Substitutions in a minibinder for 5-formyltetrahydrofolate cyclo-ligase

The target was 5-formyltetrahydrofolate cyclo-ligase from Croceimicrobium.

Target sequence: MKVSKQHIRSEILNKLQSLDSHLKEKWDHELQKVLFSFIEDIQPRTIHSFIPMDHEVNHWPVLETLHQKGITIIIPQIAPNRVLKPIIYEGKDQLKQSKWGTWEPLKGELYEQSIDLIICPGLAFDPKGGRLGYGGGYYDRFLKLHPESQTLALCYPFMLQAEIPTEAHDIRIKTILCKP

Starting binder sequence: SKKKIKSMTMKVKDDDGKVKTVTMTREELKELLKNGEFEDVDDDDDDVDDKIFPFKQKIKYKDKNGKTRTIKLYLFLTQLMELYLIFYEVIAAQ

Structure prediction before any mutation:
């Protein structure tokens, strides 16, 4: 029987909900080190990233450090027709938490130029760069607009699957960073 | 331990084509997911604001009379996550 996307999403969300907080902190710190090392290697001037929710990999301390060092950080703002507007991040004081618990910019300047690195969210990934998101199609559309960007995802061990069911035209993530 | 919802109030669009607000109990949601299959949402209807409800889930199911029905659920992220967690319980019980 073919494992559906919804089966995988359900199982991964259950594991995220059940993840021990001490183990999560340990894994987040390890992934922060791996992410920082990768970023030092590629030296991006611009980084687009989601702002992690409580259940997601907490990579934000790395991005905040880079922002304070002058790296341009770009964050998504949801817009109609499954659009993610790229908004320049101006620090935590310029964010507001939505009714739904997601962080959004209070205001922000639209970033309309090339993006060196995109950090992609997801529930599951495979070794060939397959990505399974929440099912809204937002990043699938966004990534098509930025084919030249480096793309990466951060992955707890249980989020790495042998194979993600993907369409032939889906954009693969170029780098999957998992716990060493 | 995380709190389980008792019900979910959401915008839906069924075979009648009208968007309405429905409250489904946890047990009604389990029954829908047990008897249904998720389908891709292939249209961009404008009946419900994407900024408020950015996620759509379409479920094809058999009603009590054996008739095939479709329901489209309009969800924000926390509702979508809860729907998937309820689906996990359905899968685990089989």
């Amino acid at each position: 029987m073919k494992v559906s996307k919804q089966h995988i999403r359900s199982e991964i969300l259950n594991k995220l909900q059940s993840l021990d907080s001490h183990l999560k902190e340990k894994w987040d710190h390890e992934l922060q080190k791996v992410l920082f090392s990768f970023i030092e290697d590629i030296q991006p001037r611009t980084i687009h990233s989601f702002i992690p929710m409580d259940h997601e990999v907490n990579h934000w301390p790395v991005l905040e450090t880079l922002h304070q060092k002058g790296i341009t950080i770009i964050i998504p703002q949801i817009a109609p027709n499954r659009v993610l507007k790229p908004i320049i991040y101006e620090g935590k004081d310029q964010l507001k938490q939505s009714k739904w618990g997601t962080w959004e910019p209070l205001k922000g300047e639209l970033y309309e130029q090339s993006i060196d690195l995109i950090i992609c969210p997801g529930l599951a990934f495979d070794p060939k760069g397959g990505r399974l998101g929440y099912g809204g199609g937002y990043y699938d559309r966004f990534l098509k607009l930025h084919p030249e960007s480096q793309t990466l995802a951060l992955c707890y061990p249980f989020m790495l699957q042998a194979e993600i069911p993907t369409e032939a035209h889906d954009i693969r993530i170029k780098t999957i960073l998992c716990k060493p | 331990s995380k709190k389980k919802i008792k019900s979910m109030t959401m915008k839906v669009k069924d075979d009648d084509g009208k968007v309405k607000t429905v409250t489904m109990t946890r047990e009604e949601l389990k029954e829908l997911l047990k008897n249904g299959e998720f389908e891709d949402v292939d249209d961009d209807d404008d009946d419900v604001d994407d900024k408020i409800f950015p996620f759509k889930q379409k479920i094809k199911y058999k009603d009590k009379n054996g008739k095939t029905r479709t329901i489209k659920l309009y969800l924000f992220l926390t509702q979508l996550m809860e729907l998937y967690l309820i689906f996990y319980e359905v899968i685990a019980a089989q």

All structures and binding outcomes below were predicted from modelled interfaces, not measured.

Round 1 made the substitution p.Phe38Leu in a binder strand, where phenylalanine lay against target Gln6. Predicted binding was improved, and the variant became the parent, the design on which further substitutions were made. Leucine kept the contact, while binder Asp40 gained a hydrogen bond to target Gln6 and a salt bridge to target Arg9. The backbone of binder Asp43 also bonded to target Arg82. The smaller side chain may have let this acidic stretch settle closer to the target.

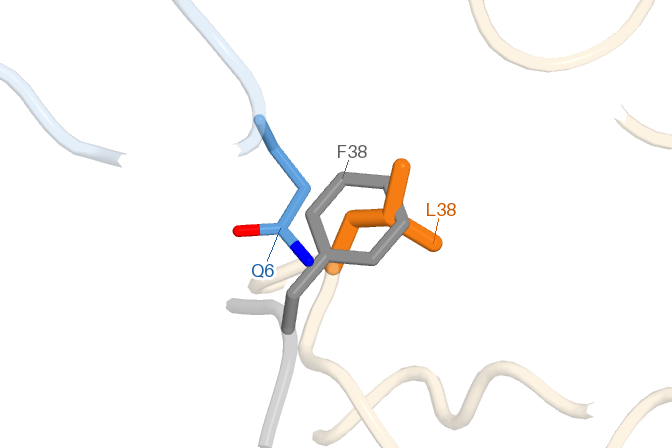
The p.Phe38Leu site beside target Gln6, with the old side chain gray, the new one orange and the target blue. Dashes in these pictures mark polar contacts in a single prediction; the description keeps to bonds found in a majority of the models.

Round 2 combined p.Lys3His, p.Asp50Val, p.Tyr84Trp and p.Ile91Ser. Binder Lys3 had no steady partner, Asp50 touched target Pro80 and bonded to the Asn81 backbone, and Ile91 met target His7. Binder Tyr84 lay against target Arg9, Ser10 and Leu13, with hydrogen bonds to Arg9 and the Tyr134 backbone. The modelled interface deteriorated, and the parent was kept. Valine and tryptophan found additional packing but lacked their predecessors' hydrogen bonds, possibly a poor exchange.

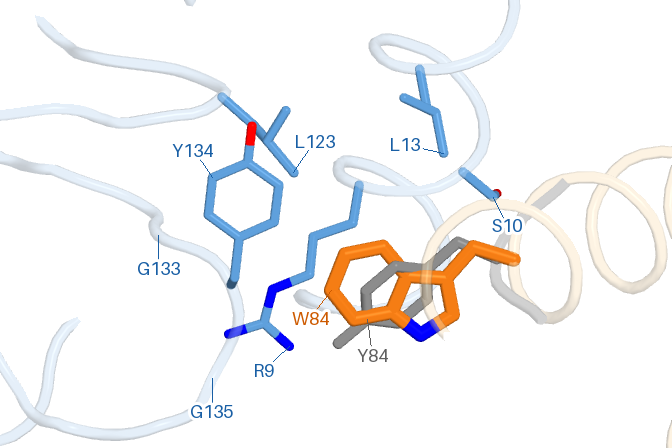
The p.Tyr84Trp site among target Arg9, Ser10, Leu13, Leu123 and Tyr134.

Round 3 joined the reversion p.Leu38Phe to p.Asp40Gly, p.Leu85Arg and p.Ile91Ala. Between them, binder Leu38, Asp40 and Ile91 had engaged target Gln6, His7 and Arg9, while Leu85 rested on target Leu13, Asn14 and Gln17. A large predicted loss ruled the set out. Glycine gave up the hydrogen bond and salt bridge, and arginine reached only target Gln17. Either change could have added to the cost of undoing round 1.

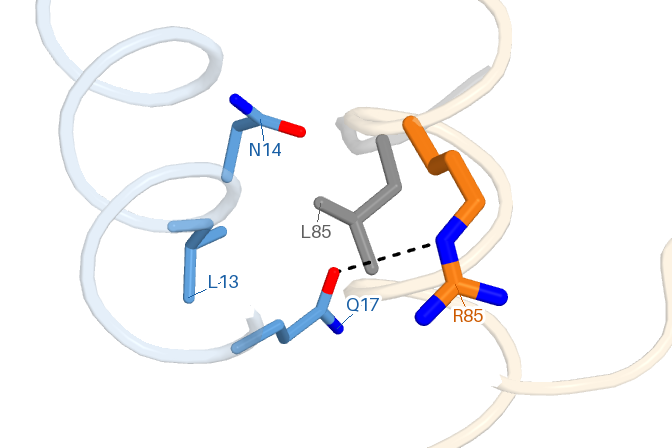
The p.Leu85Arg site with target Leu13, Asn14 and Gln17.

Round 4 tested p.Ile52Lys in a binder loop, where isoleucine touched target Trp100 and bonded to it through the backbone. Predicted binding was essentially unchanged, so the parent stayed. Lysine only grazed the tryptophan, suggesting that the original contact contributed little.

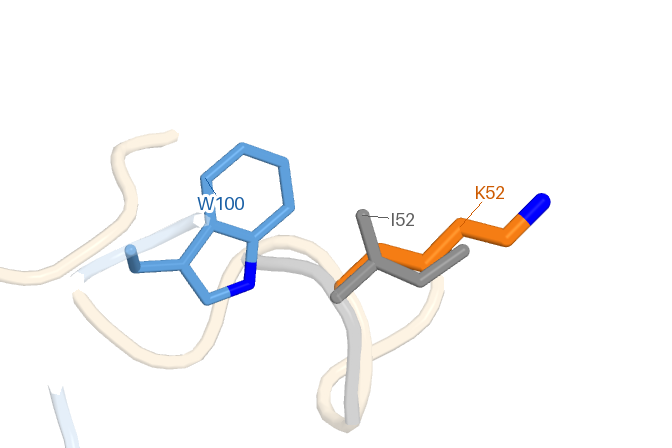
The p.Ile52Lys site beside target Trp100.

In round 5, p.Phe76Pro replaced another binder loop residue resting on target Trp100. The calculation showed no clear preference, and the substitution was not adopted. Proline still met the tryptophan, although binder Ile52 no longer did. An aromatic ring seemed unnecessary at position 76.

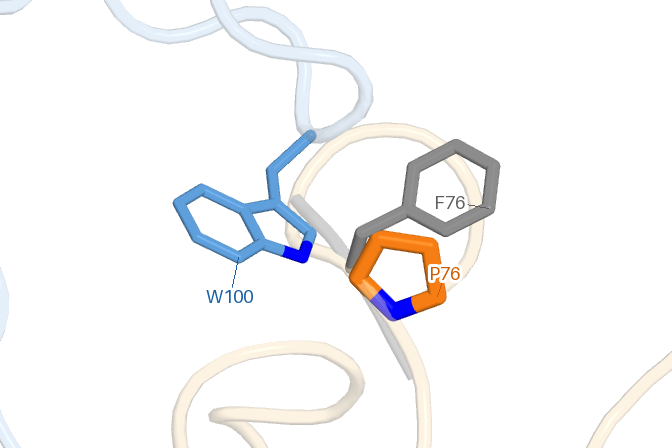
The p.Phe76Pro site beside target Trp100.

Round 6 tried p.Phe76Pro again, with p.Lys51Arg, p.Leu77Met and p.Met81Ile. Binder Lys51 had brushed target Ile78, Pro80 and Trp100. On the binder helix, Leu77 touched target Met53, Thr102 and Tyr134, and Met81 touched target Leu13, His55 and Tyr134. The combination was favored by the calculation and became the parent.

Arginine now lay against target Ile78, methionine retained target Met53 and Tyr134, and isoleucine retained only target Leu13. Binder Thr78 joined the proline on target Trp100, and binder Tyr84 reached target Gln6. Reshaping the nonpolar face may have seated the helix better, but no single substitution could be credited.

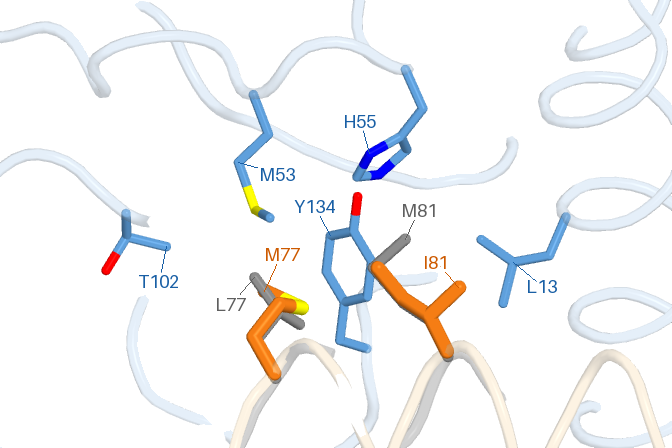
The p.Leu77Met and p.Met81Ile sites with target Leu13, Met53, His55, Thr102 and Tyr134.

Round 7 introduced p.Asp50Gly, p.Met77Glu, p.Leu85Ile and p.Tyr88Ile. The first three sites faced the target around Pro80, Met53 and Leu13, respectively, while binder Tyr88 covered target Ser10, Glu11 and Asn14 and hydrogen-bonded to the last. Predicted binding was greatly reduced, and the parent stood. Glycine lost contact, and both isoleucines covered less of the target helix. Glutamate bonded to target His55 and, backbone to backbone, Trp100, but left Tyr134. The new bonds apparently could not repay the lost packing.

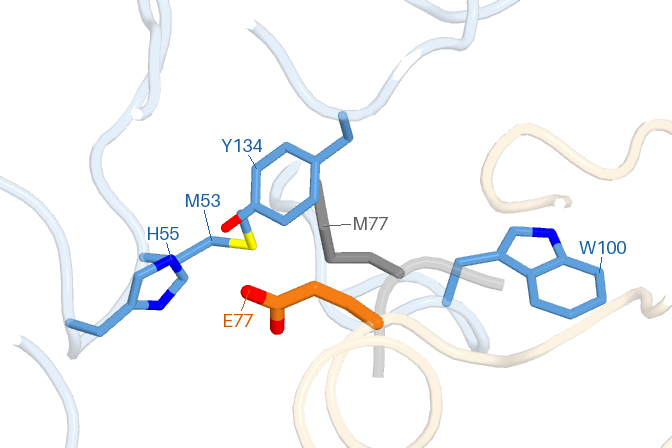
The p.Met77Glu site with target Met53, His55, Trp100 and Tyr134.

Round 8 comprised p.Asp40Glu, p.Asp43Tyr, p.Arg51Lys and p.Leu85Ala. In that order, the old residues had engaged target Gln6 and Arg9, Arg82, Ile78, and the patch around Leu13. The variant was expected to be a much weaker binder and was dropped. Glutamate preserved the salt bridge to target Arg9 but not the bond to Gln6, and the other replacements made little or no contact. Binder Asp44 also lost its salt bridge to target Arg141, so the damage was probably spread over several sites.

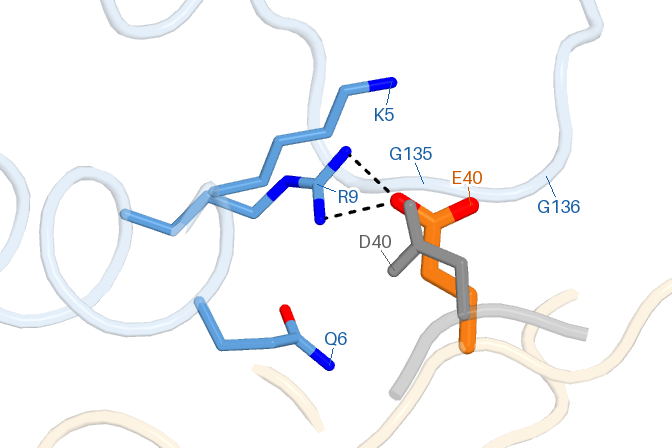
The p.Asp40Glu site with target Lys5, Gln6, Arg9, Gly135 and Gly136.

Round 9 made p.Met77Ile, where methionine touched target Met53 and Tyr134. There was no appreciable predicted gain or loss, and methionine was retained. Isoleucine reached the same partners, consistent with a patch that accepts more than one nonpolar shape.

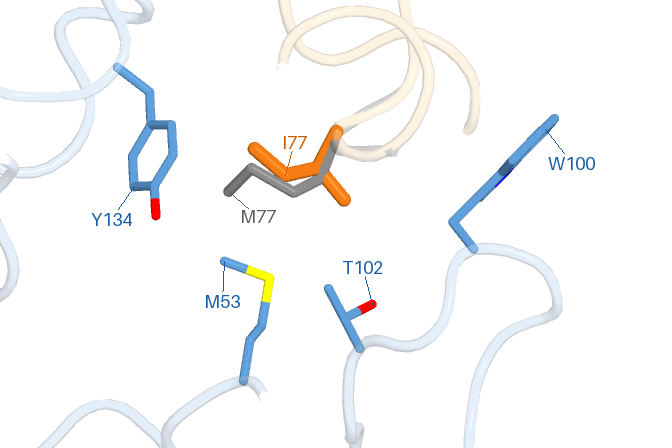
The p.Met77Ile site with target Met53, Trp100, Thr102 and Tyr134.

In round 10, p.Phe55Leu altered a binder strand residue lying against target Tyr134, Gly136 and Tyr138. The modelled interface fared about as well as before, and the parent remained. Leucine merely skimmed target Tyr134 and Gly136, so the ring's fuller packing appeared dispensable.

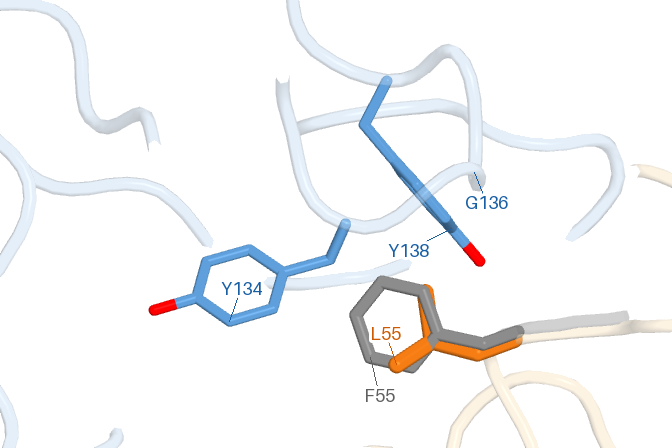
The p.Phe55Leu site with target Tyr134, Gly136 and Tyr138.

Round 11 tested p.Leu85Tyr, at the leucine resting on target Leu13, Asn14 and Gln17. It was strongly disfavored by the calculation and discarded. The variant could not be placed reliably on the target, leaving its contacts unknown. Tyrosine may have been too bulky for a site that leucine fitted closely.

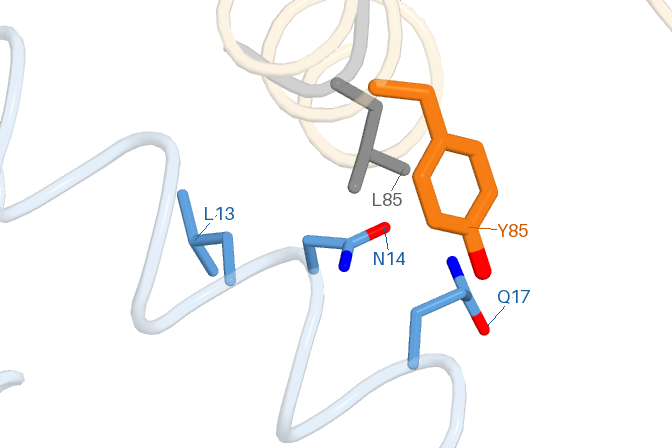
The p.Leu85Tyr variant laid onto the parent's pose, with target Leu13, Asn14 and Gln17.

Round 12 combined p.Asp50Tyr, p.Pro54Phe, p.Phe55Leu and p.Pro76Ile. Binder Pro54 had touched target Ile78 and Tyr138, bonding to the latter through its backbone. The other sites met the target around Pro80, Gly136 and Trp100, respectively. Predicted binding was reduced, and the parent was kept. Leucine and isoleucine held on to target Tyr138 and Trp100, but the new aromatic residues made only glancing contact and lost the hydrogen bonds. Since p.Phe55Leu alone had been neutral, a disturbed loop at positions 50 and 54 was a plausible cause.

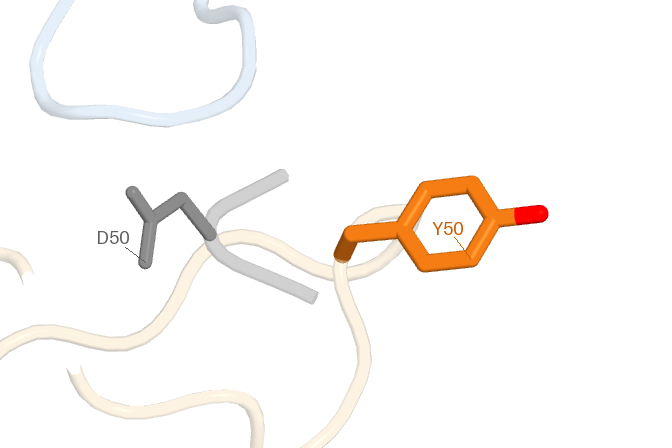
The p.Asp50Tyr site, with the parent laid onto the variant's pose and no target residue near enough to draw.

Round 13 made p.Val41Ile at a binder loop residue whose backbone bonded to target Arg82. Predicted binding stayed about level, and valine was retained. The bond persisted, presumably because a main-chain interaction was insensitive to a slightly larger side chain.

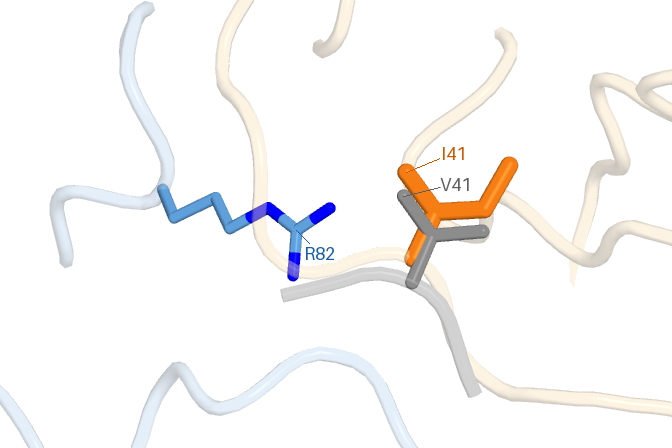
The p.Val41Ile site beside target Arg82.

Round 14 brought together p.Leu38Ala, p.Asp42Asn, p.Lys56Tyr and p.Leu80Thr. Binder Leu38 had touched target Gln6, and Leu80 target Tyr134. Binder Asp42 grazed target Arg82, whose positive charge lay close to that of binder Lys56. The modelled interface deteriorated sharply, and the set was rejected. Alanine still met target Gln6 and tyrosine removed the like-charge pairing, but threonine lost contact. The acidic stretch also rearranged, gaining a salt bridge to target Lys5 and a backbone bond to Gly135 while losing hydrogen bonds to Gln6 and Arg82. Those losses may have outweighed any relief of repulsion.

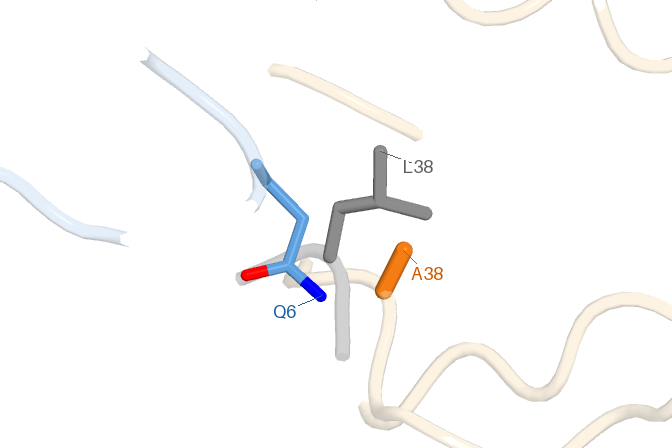
The p.Leu38Ala site beside target Gln6.

Round 15 isolated p.Ile91Ala, at the binder helix residue touching target His7. The calculation rated it about equal to the parent, which was kept. Alanine scarcely reached the histidine, suggesting that this contact was minor and that the loss in round 3 arose mainly elsewhere.

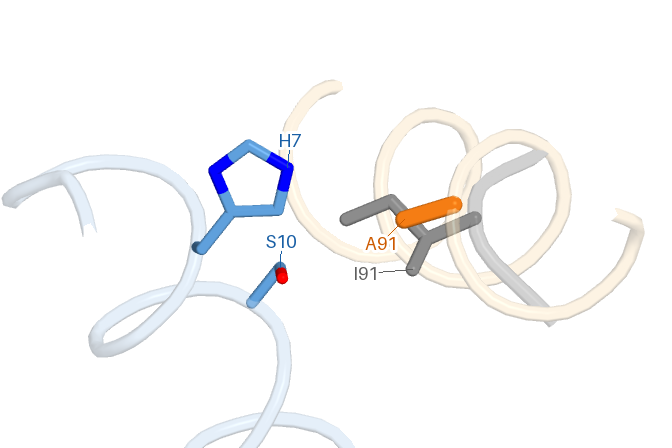
The p.Ile91Ala site with target His7 and Ser10.

Round 16 introduced p.Gln57Pro, p.Met77Ala, p.Thr78Ala and p.Tyr84Leu. Binder Gln57 had brushed target Gln6 and Arg9, Met77 met target Met53 and Tyr134, and Thr78 met target Trp100. Binder Tyr84 spanned target Gln6, Arg9, Ser10 and Leu13. The predicted loss was large, and the parent stood. No dependable binding arrangement emerged, so contacts could not explain the result. Smaller helix side chains and a proline within a strand were both possible causes.

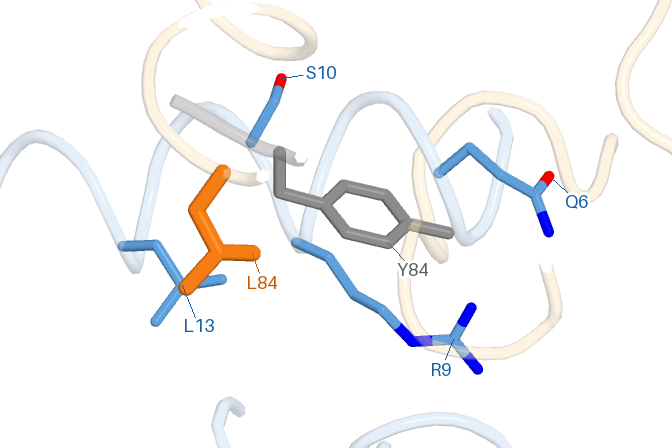
The p.Tyr84Leu site laid onto the parent's pose, with target Gln6, Arg9, Ser10 and Leu13.

In round 17, p.Glu39Asp shortened a binder strand residue in light contact with target Gln6. Predicted binding was effectively unchanged, and glutamate stayed. Aspartate kept both the charge and the marginal contact, which probably explained the tolerance.

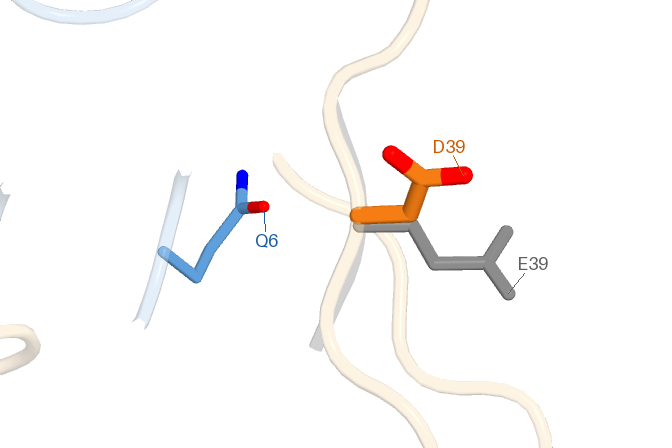
The p.Glu39Asp site beside target Gln6.

Round 18 combined p.Lys2Leu, p.Asp50Pro, p.Pro76Gln and p.Ile81Arg. Binder Lys2 had grazed target Gln17, Asp50 engaged target Pro80 and Asn81, Pro76 met target Trp100, and Ile81 met target Leu13. Expected to be a far weaker binder, the variant was set aside. Its placement was too uncertain for contacts to be read. Proline might have distorted the loop, or arginine might have put a charge against a nonpolar surface.

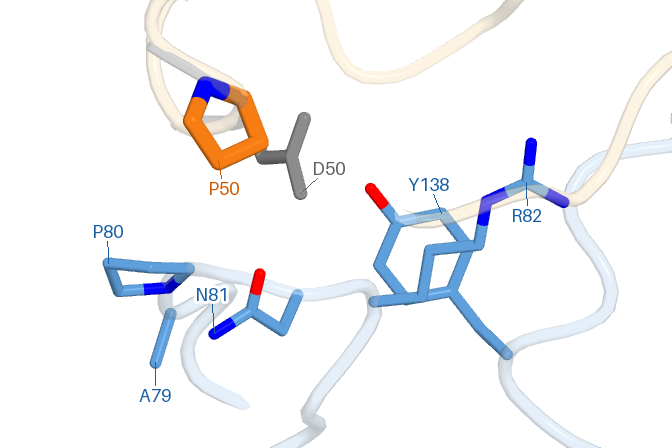
The p.Asp50Pro site laid onto the parent's pose, with target Ala79, Pro80, Asn81, Arg82 and Tyr138.

The best design overall was the parent from round 6, carrying p.Phe38Leu, p.Lys51Arg, p.Phe76Pro, p.Leu77Met and p.Met81Ile. Its interface was confidently modelled, and its predicted binding was greatly improved over the start.

Final binder sequence: SKKKIKSMTMKVKDDDGKVKTVTMTREELKELLKNGELEDVDDDDDDVDDRIFPFKQKIKYKDKNGKTRTIKLYLPMTQLIELYLIFYEVIAAQ

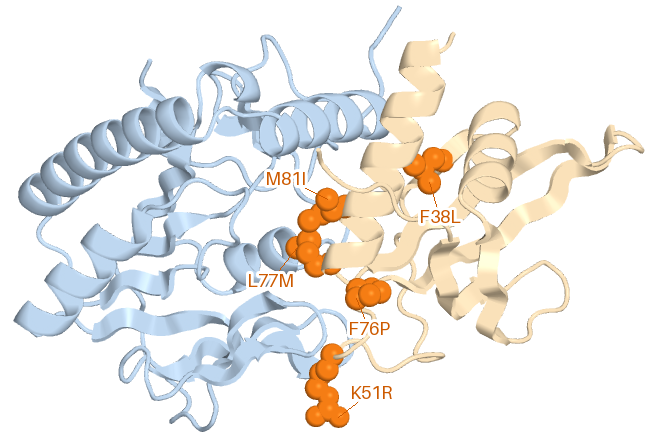
The whole final complex, with the target pale blue, the binder pale orange and side chains that differ from the start as orange spheres.

Against this target, the predictions favored a binder helix with Tyr84, Leu85 and Tyr88 along the target helix from Gln6 to Gln17, the tyrosines supplying both packing and hydrogen bonds. Every variant that replaced Leu85 suffered a large predicted loss, although only tyrosine was tested alone. The calculation also favored nonpolar side chains nearby: methionine or isoleucine at binder position 77 against target Met53 and Tyr134, with Leu80 and Ile81 continuing that face of the binder.

Outside the helix, the predictions preferred leucine to phenylalanine at binder position 38, beside an acidic stretch that engaged target Arg9, Arg82 and Arg141. They also favored keeping binder Asp50 and Pro54, bonded to target Asn81 and Tyr138, though that evidence came from combined substitutions. Binder positions 39, 41, 52, 55, 76 and 91 each tolerated the single replacement tried. The disfavored combinations suggested avoiding charges on the nonpolar helix face, trimming its central side chains, and giving up hydrogen bonds for extra bulk.